Mutating a minibinder against a bacterial DUF3024 protein

The target was a bacterial DUF3024 domain-containing protein.

Target sequence: MRMLNVLKAFQSIVKTYTVELFERETNCKRLKATITFIDGSKLFIKDYNFSSERKYSYHWADRYGKLIIRWDNAPHWHQLTTFPHHKHIGSSERVEPSLEIDLNSVLMFIKRQISD

Starting binder sequence: MKRFRVKIAAISKDSKARSRVGEMERIITKEEYDKLAELTEKELLRLIGVRAENARGLYIEVENLDDN

Modelled complex:
Amino acid sequence: MRMLNVLKAFQSIVKTYTVELFERETNCKRLKATITFIDGSKLFIKDYNFSSERKYSYHWADRYGKLIIRWDNAPHWHQLTTFPHHKHIGSSERVEPSLEIDLNSVLMFIKRQISD
Amino acid sequence: MKRFRVKIAAISKDSKARSRVGEMERIITKEEYDKLAELTEKELLRLIGVRAENARGLYIEVENLDDN
Repeated sequence: MRMLNVLKAFQSIVKTYTVELFERETNCKRLKATITFIDGSKLFIKDYNFSSERKYSYHWADRYGKLIIRWDNAPHWHQLTTFPHHKHIGSSERVEPSLEIDLNSVLMFIKRQISD
Repeated sequence: MKRFRVKIAAISKDSKARSRVGEMERIITKEEYDKLAELTEKELLRLIGVRAENARGLYIEVENLDDN
């Protein structure tokens, strides 16, 4: 399973996680997951793959539920060099270009923050 | 030696209040985890004794128990 495979490289920062995977057809997957990290922060994951389209949201919150960073690809921020990929830092109003565009790159970012 | 508590269940096509069937919970080693990670969703359903046509999805829960 892909989710379990991705998390092999990040076991040192992960306390627990849950995954719900719905597969309606060969090319249509909906993944919802929650990761709790060793520092008590959480990543809420929605990663939806439709035949020719991908939609994702990775919402990283501290142990109190306050937003740290949300990565998503909603096509609203046409001016960003990484469009449609972007991240919200601290609040939904602060939007920046994002080089993290999948779960692996988001987890690498979080690992660097948690580890130092 | 790293140990993991793993729970695997099918999400039933029955849309009533019960959403999980075929639940299996086991404490496993890192090597066993790595083998599970290579399985497909259909193979995981088979592992827990659930036919793919009776499931609309998978639920997986993993807890990292220790690092010794």

All structures and outcomes described here were predicted by a model, and none was measured in an experiment.

The first mutant combined Lys2→Thr, Arg56→Gly and Ile60→Arg in the binder. It ranked far below the starting sequence and could not be placed reliably on the target. Lys2 and Arg56 had been marginal contacts, but Ile60, in the binder's third strand, had paired its backbone with target Val19 and rested against target Met1 and Leu4. Putting a charge in that nonpolar spot was the likeliest cause, although glycine may also have loosened the strand.

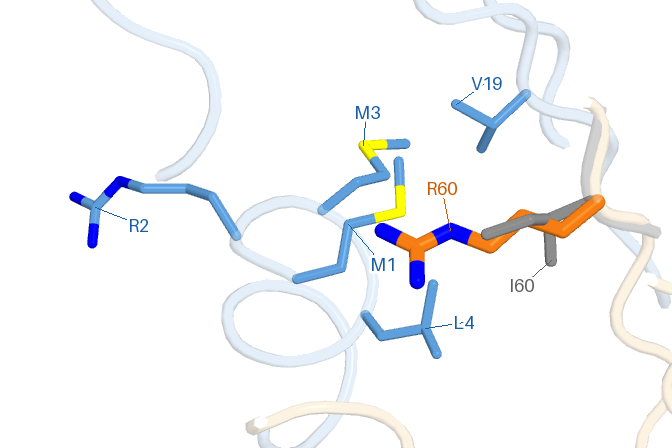
Ile60→Arg laid onto the starting pose, with the old side chain gray, the new one orange and target residues, including Met1, Leu4 and Val19, blue. Each close-up shows one of several predicted models, with close polar atoms joined by dashes; the text goes by what most predictions agree on, which may be fewer bonds.

The next mutant carried Val21→Ile, Lys30→Gln and Ile48→Val. Predicted affinity increased, and it became the parent sequence. In the binder's first helix, Lys30 had leaned against target Gln11, whereas Gln30 hydrogen-bonded to it, and binder Asp34 gained a salt bridge to target Lys8. Pairing two amides plausibly helped, though positions 21 and 48, without lasting target contacts, could have acted through the fold.

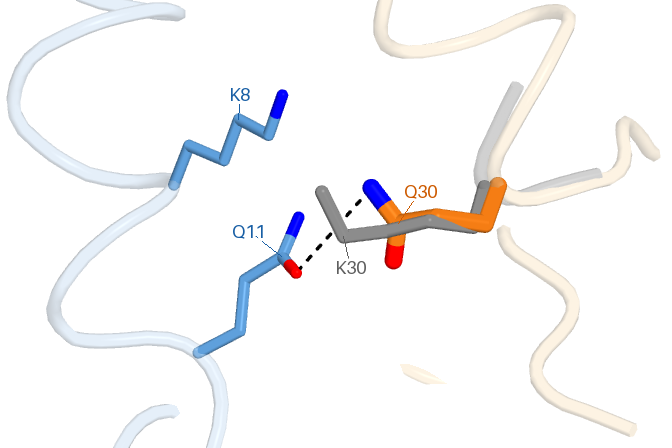
Lys30→Gln beside target Lys8 and Gln11.

Leu39→Met with Glu41→Asp left predicted affinity essentially unchanged, so the parent sequence was kept. Loop position 39 retained its backbone hydrogen bond to target Met1, which needs no particular side chain. The shorter Asp41 lost contact with target Leu21 and remained near the like charge of target Glu23.

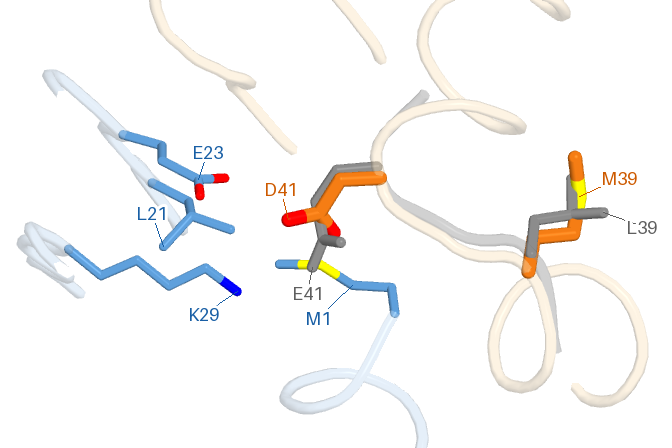
Glu41→Asp and Leu39→Met with target Met1, Leu21, Glu23 and Lys29.

A mutant with Gln30→Leu and Tyr59→Gln ranked lower than the parent sequence. Leucine could not hydrogen-bond to target Gln11, and binder Phe4 also lost contact with that residue. Gln59 still lay against target Thr18 and Glu20 and added a hydrogen bond to the latter, which apparently did not offset the losses.

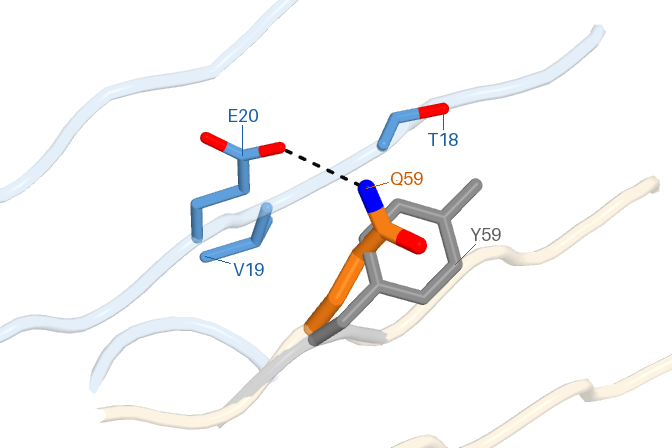
Tyr59→Gln beside target Thr18, Val19 and Glu20.

Arg18→Asn and Glu38→Asp together scored level with the parent sequence. Loop position 18 had no persistent target contact in either form, and both acids at 38 only grazed target Met1 and Asn5.

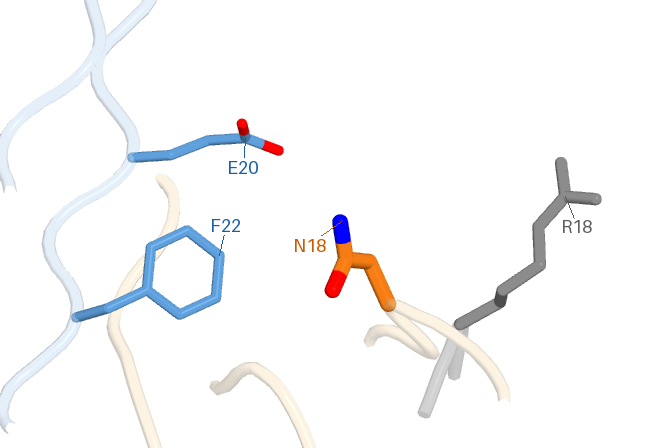
Arg18→Asn with target Glu20 and Phe22.

With Gln30→Pro, Tyr33→Leu and Tyr59→Glu, predicted affinity decreased sharply. Tyr33 had nestled against target Leu4 and Lys8 and hydrogen-bonded to target Tyr17 and the Leu4 backbone. Leucine, lacking both ring and hydroxyl, hardly reached Tyr17. Pro30 gave up the bond to target Gln11 and may have distorted the helix, while Glu59 put a negative charge beside target Glu20. Any of the three could have contributed.

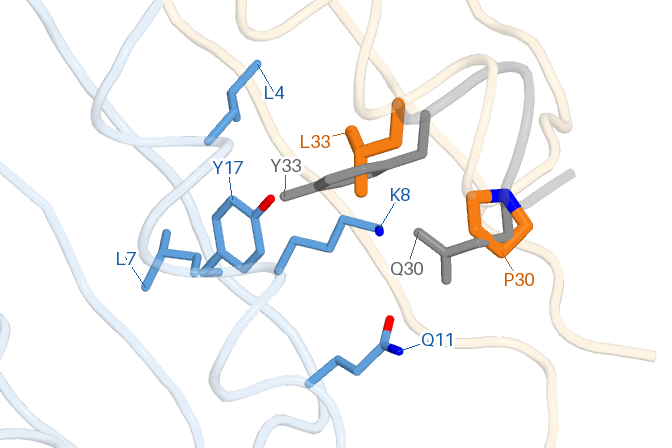
Tyr33→Leu and Gln30→Pro with target Leu4, Lys8, Gln11 and Tyr17.

Leu58→Phe, Glu61→Leu and Val62→Leu, all in the third strand, gave a mutant that ranked far worse. The backbone partner of position 58 switched from target Leu21 to Phe22, and position 61 largely withdrew from target Thr18. Leu62 stayed paired with target Tyr17, but binder Tyr33 lost its hydrogen bond there, and binder Ile11 left target Glu20 and Phe22. The larger side chains at 58 and 62 may have pushed the strands out of alignment.

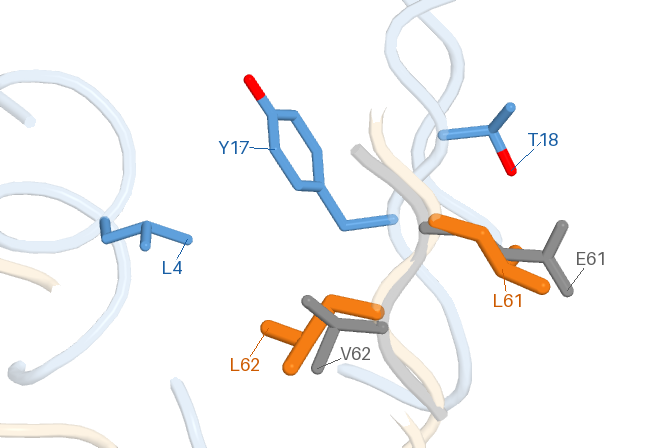
Val62→Leu and Glu61→Leu near target Leu4, Tyr17 and Thr18.

Glu38→Asp was then combined with Arg51→Pro, and the ranking hardly moved. Position 38 stayed at the fringe of target Met1 and Asn5, and neither residue at loop position 51 engaged the target consistently.

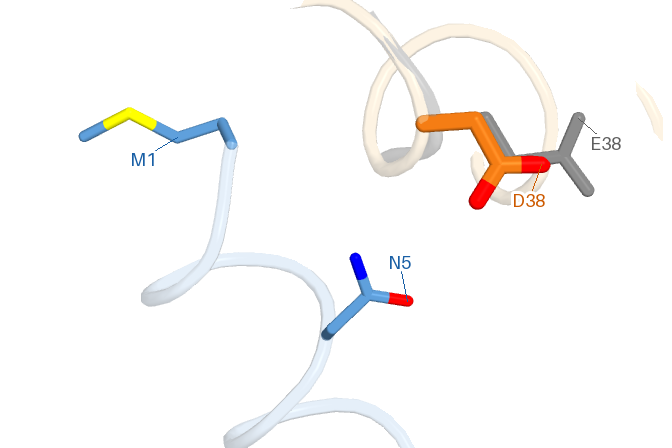
Glu38→Asp beside target Met1 and Asn5.

Pairing Glu38→Asp with Glu41→Asp made no appreciable difference to predicted affinity. Position 38 remained peripheral, and Asp41 again lost contact with target Leu21, suggesting that this contact contributed little.

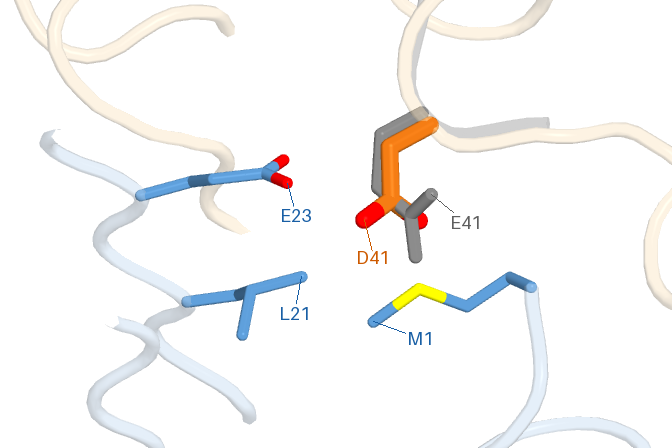
Glu41→Asp with target Met1, Leu21 and Glu23.

The mutant carrying Phe4→His and Glu61→Leu ranked alongside the parent sequence. His4 only brushed target Gln11, where the phenyl ring had rested, and binder Asn64 lost its bond to that residue's backbone. Leu61 lay against target Thr18 as glutamate had, which pointed to positions 58 or 62 as the source of the earlier drop with three strand mutations.

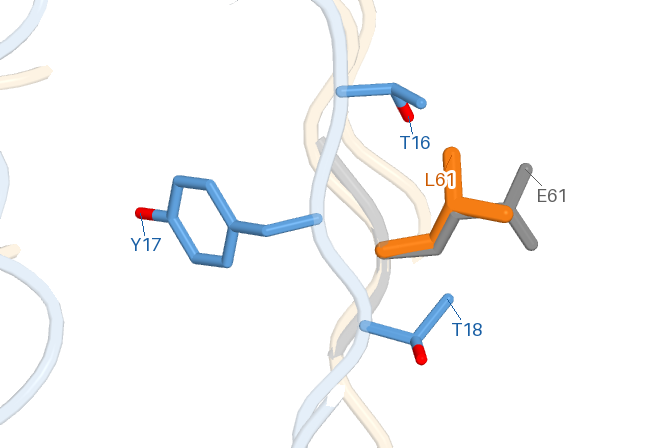
Glu61→Leu beside target Thr16, Tyr17 and Thr18.

With Glu38→Asp and Ile60→Val, predicted affinity held steady. Asp38 was marginal as before. Val60 no longer reached target Leu4 but kept its contact with target Met1 and its backbone bond to target Val19, while binder Leu58 now met Met1 too. A smaller nonpolar residue thus seemed acceptable at 60.

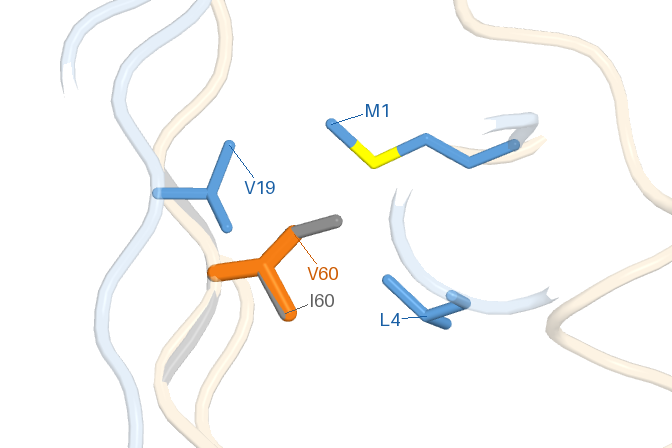
Ile60→Val with target Met1, Leu4 and Val19.

Leu36→Phe and Ala37→Leu were made together in the first helix. This mutant scored above the parent sequence and replaced it. Phe36 settled against target Leu4, which leucine had only skimmed. Leu37 kept alanine's contact with Leu4, extended to target Lys8 and Gln11, and bonded through its backbone to target Asn5 but no longer to Met1. Binder Tyr33 and Asp34 gained contacts with target Gln11, and binder Glu38 with target Lys8, while some others were lost, including the bond from Tyr33 to the Leu4 backbone. The added nonpolar bulk probably fitted the target helix more fully, though neither mutation was tested alone.

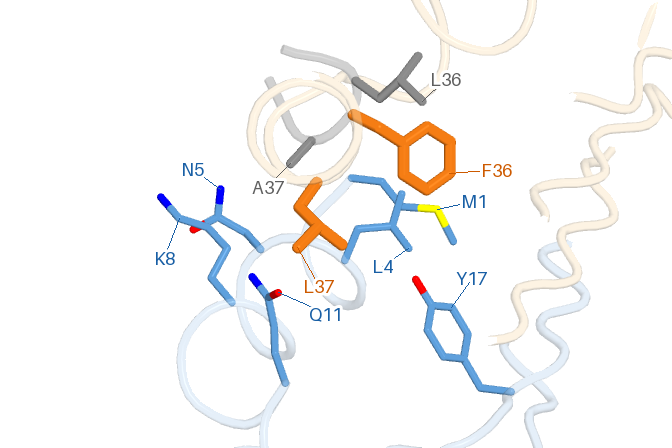
Ala37→Leu and Leu36→Phe with target Met1, Leu4, Asn5, Lys8 and Gln11.

On this background, Glu41→Lys with Glu63→Val was expected to reduce affinity. In the new parent sequence, Glu41 touched target Met1 and Leu21 and formed a salt bridge with target Lys29. Lys41 bridged to target Glu23 instead, and binder Asp34, Leu37 and Glu38 each lost an interaction with the target helix. Val63 preserved the contact with target Thr16, so the charge reversal seemed the likelier cause, perhaps by tugging the binder away from that helix.

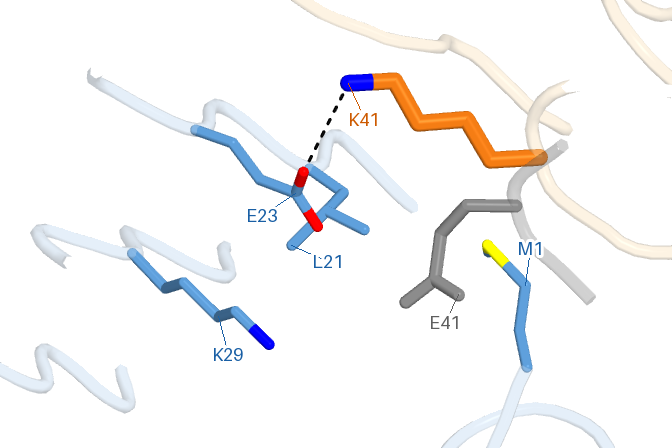
Glu41→Lys among target Met1, Leu21, Glu23 and Lys29.

Leu39→Met and Glu41→Asp were tried again and ranked on a par with the new parent sequence. Met39 kept the backbone bond to target Met1. Asp41 drew back from target Met1 and Leu21 and lost the salt bridge to Lys29, so that bridge appeared dispensable.

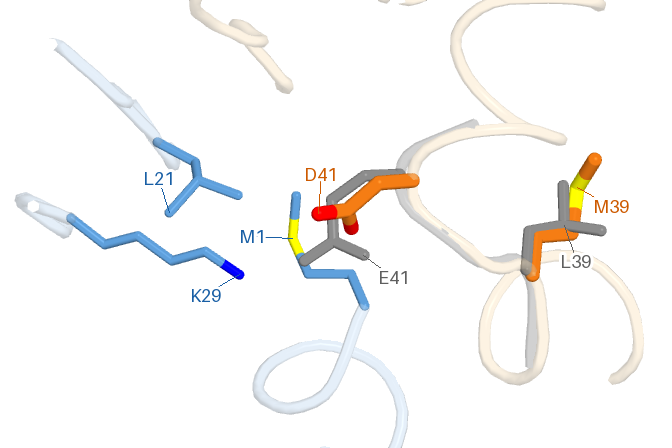
Glu41→Asp and Leu39→Met near target Met1, Leu21 and Lys29.

Ile8→Val, Glu38→Ser and Arg56→Lys left predicted affinity about where it was. Ser38 exchanged a salt bridge with target Lys8 for a hydrogen bond, possibly an adequate substitute. Lys56 maintained the backbone pairing with target Glu23 and added contact with target Phe22, while position 8 had no regular partner on the target.

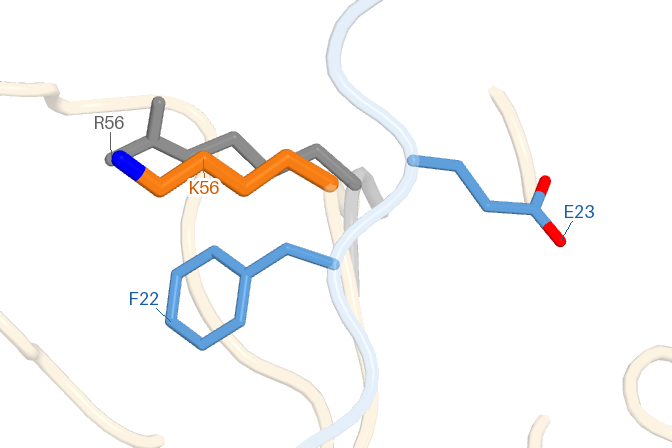
Arg56→Lys beside target Phe22 and Glu23.

A mutant combining Gln30→Arg, Leu58→Val and Glu61→Arg scored below the parent sequence. Val58 stayed paired with target Leu21, and Arg61 still met target Thr18. Position 30 and binder Asp34 both lost hydrogen bonds to target Gln11, although binder Tyr33 gained one, and binder Leu37 and Glu38 also shed contacts. The clustering of losses in the first helix implicated Arg30, without isolating it.

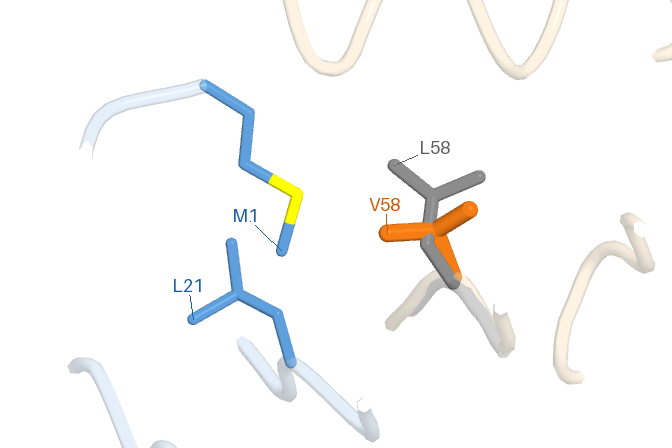
Leu58→Val with target Met1 and Leu21.

Ser12→Asp with Leu39→Met produced no clear change in rank. Position 12 made no lasting target contact, and Met39 held the backbone bond to target Met1. Binder Tyr59 slipped off target Thr18 at no evident cost.

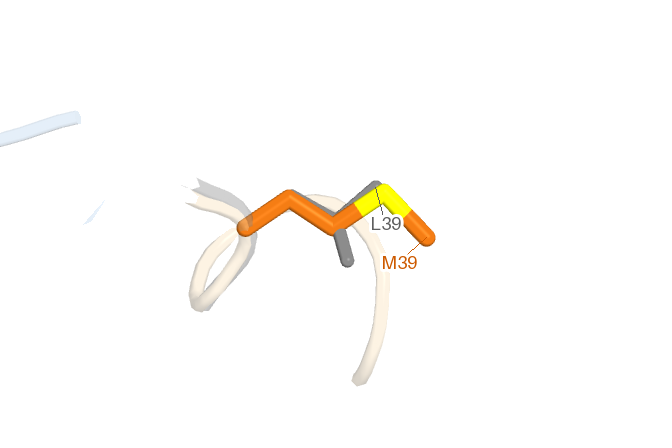
Leu39→Met, with no target residue near enough to be drawn.

The best design overall carried Val21→Ile, Lys30→Gln, Leu36→Phe, Ala37→Leu and Ile48→Val. It ranked higher than the starting sequence, and its interface was predicted with confidence.

Final binder sequence: MKRFRVKIAAISKDSKARSRIGEMERIITQEEYDKFLELTEKELLRLVGVRAENARGLYIEVENLDDN

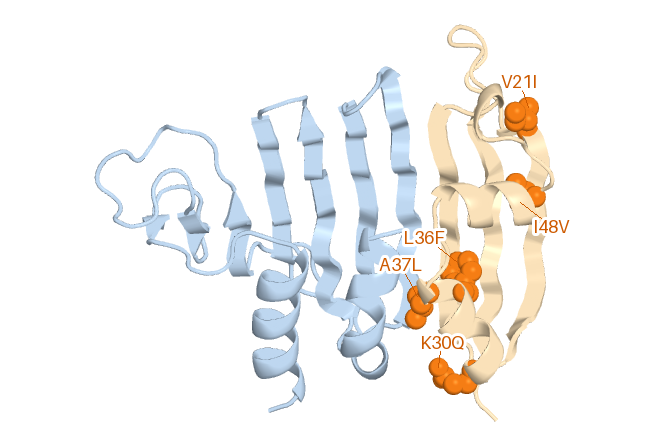
The whole final complex, with the target pale blue, the binder pale orange and the side chains that differ from the start as orange spheres.

The predictions favored a binder that paired a strand with the target's strand and laid a helix against the target's helix. Binder positions 56, 58, 60, 62 and 64 made backbone bonds to target Glu23, Leu21, Val19, Tyr17 and Lys15. Moderately sized nonpolar side chains suited the middle of this strand: leucine at 58, isoleucine or valine at 60, and valine at 62. On the binder helix, the favored set was glutamine at 30 to hydrogen-bond with target Gln11, tyrosine at 33 to reach target Tyr17, and large hydrophobic residues at 36 and 37 over target Leu4. Binder positions 38, 39 and 41 tolerated conservative changes, and 61 accepted leucine.

The predictions disfavored binders with arginine at 60, added bulk at 58 and 62, an acid at 59 beside target Glu20, lysine at 41, or replacements for Gln30 and Tyr33. Each of these came with other mutations, so their individual roles remained inferences.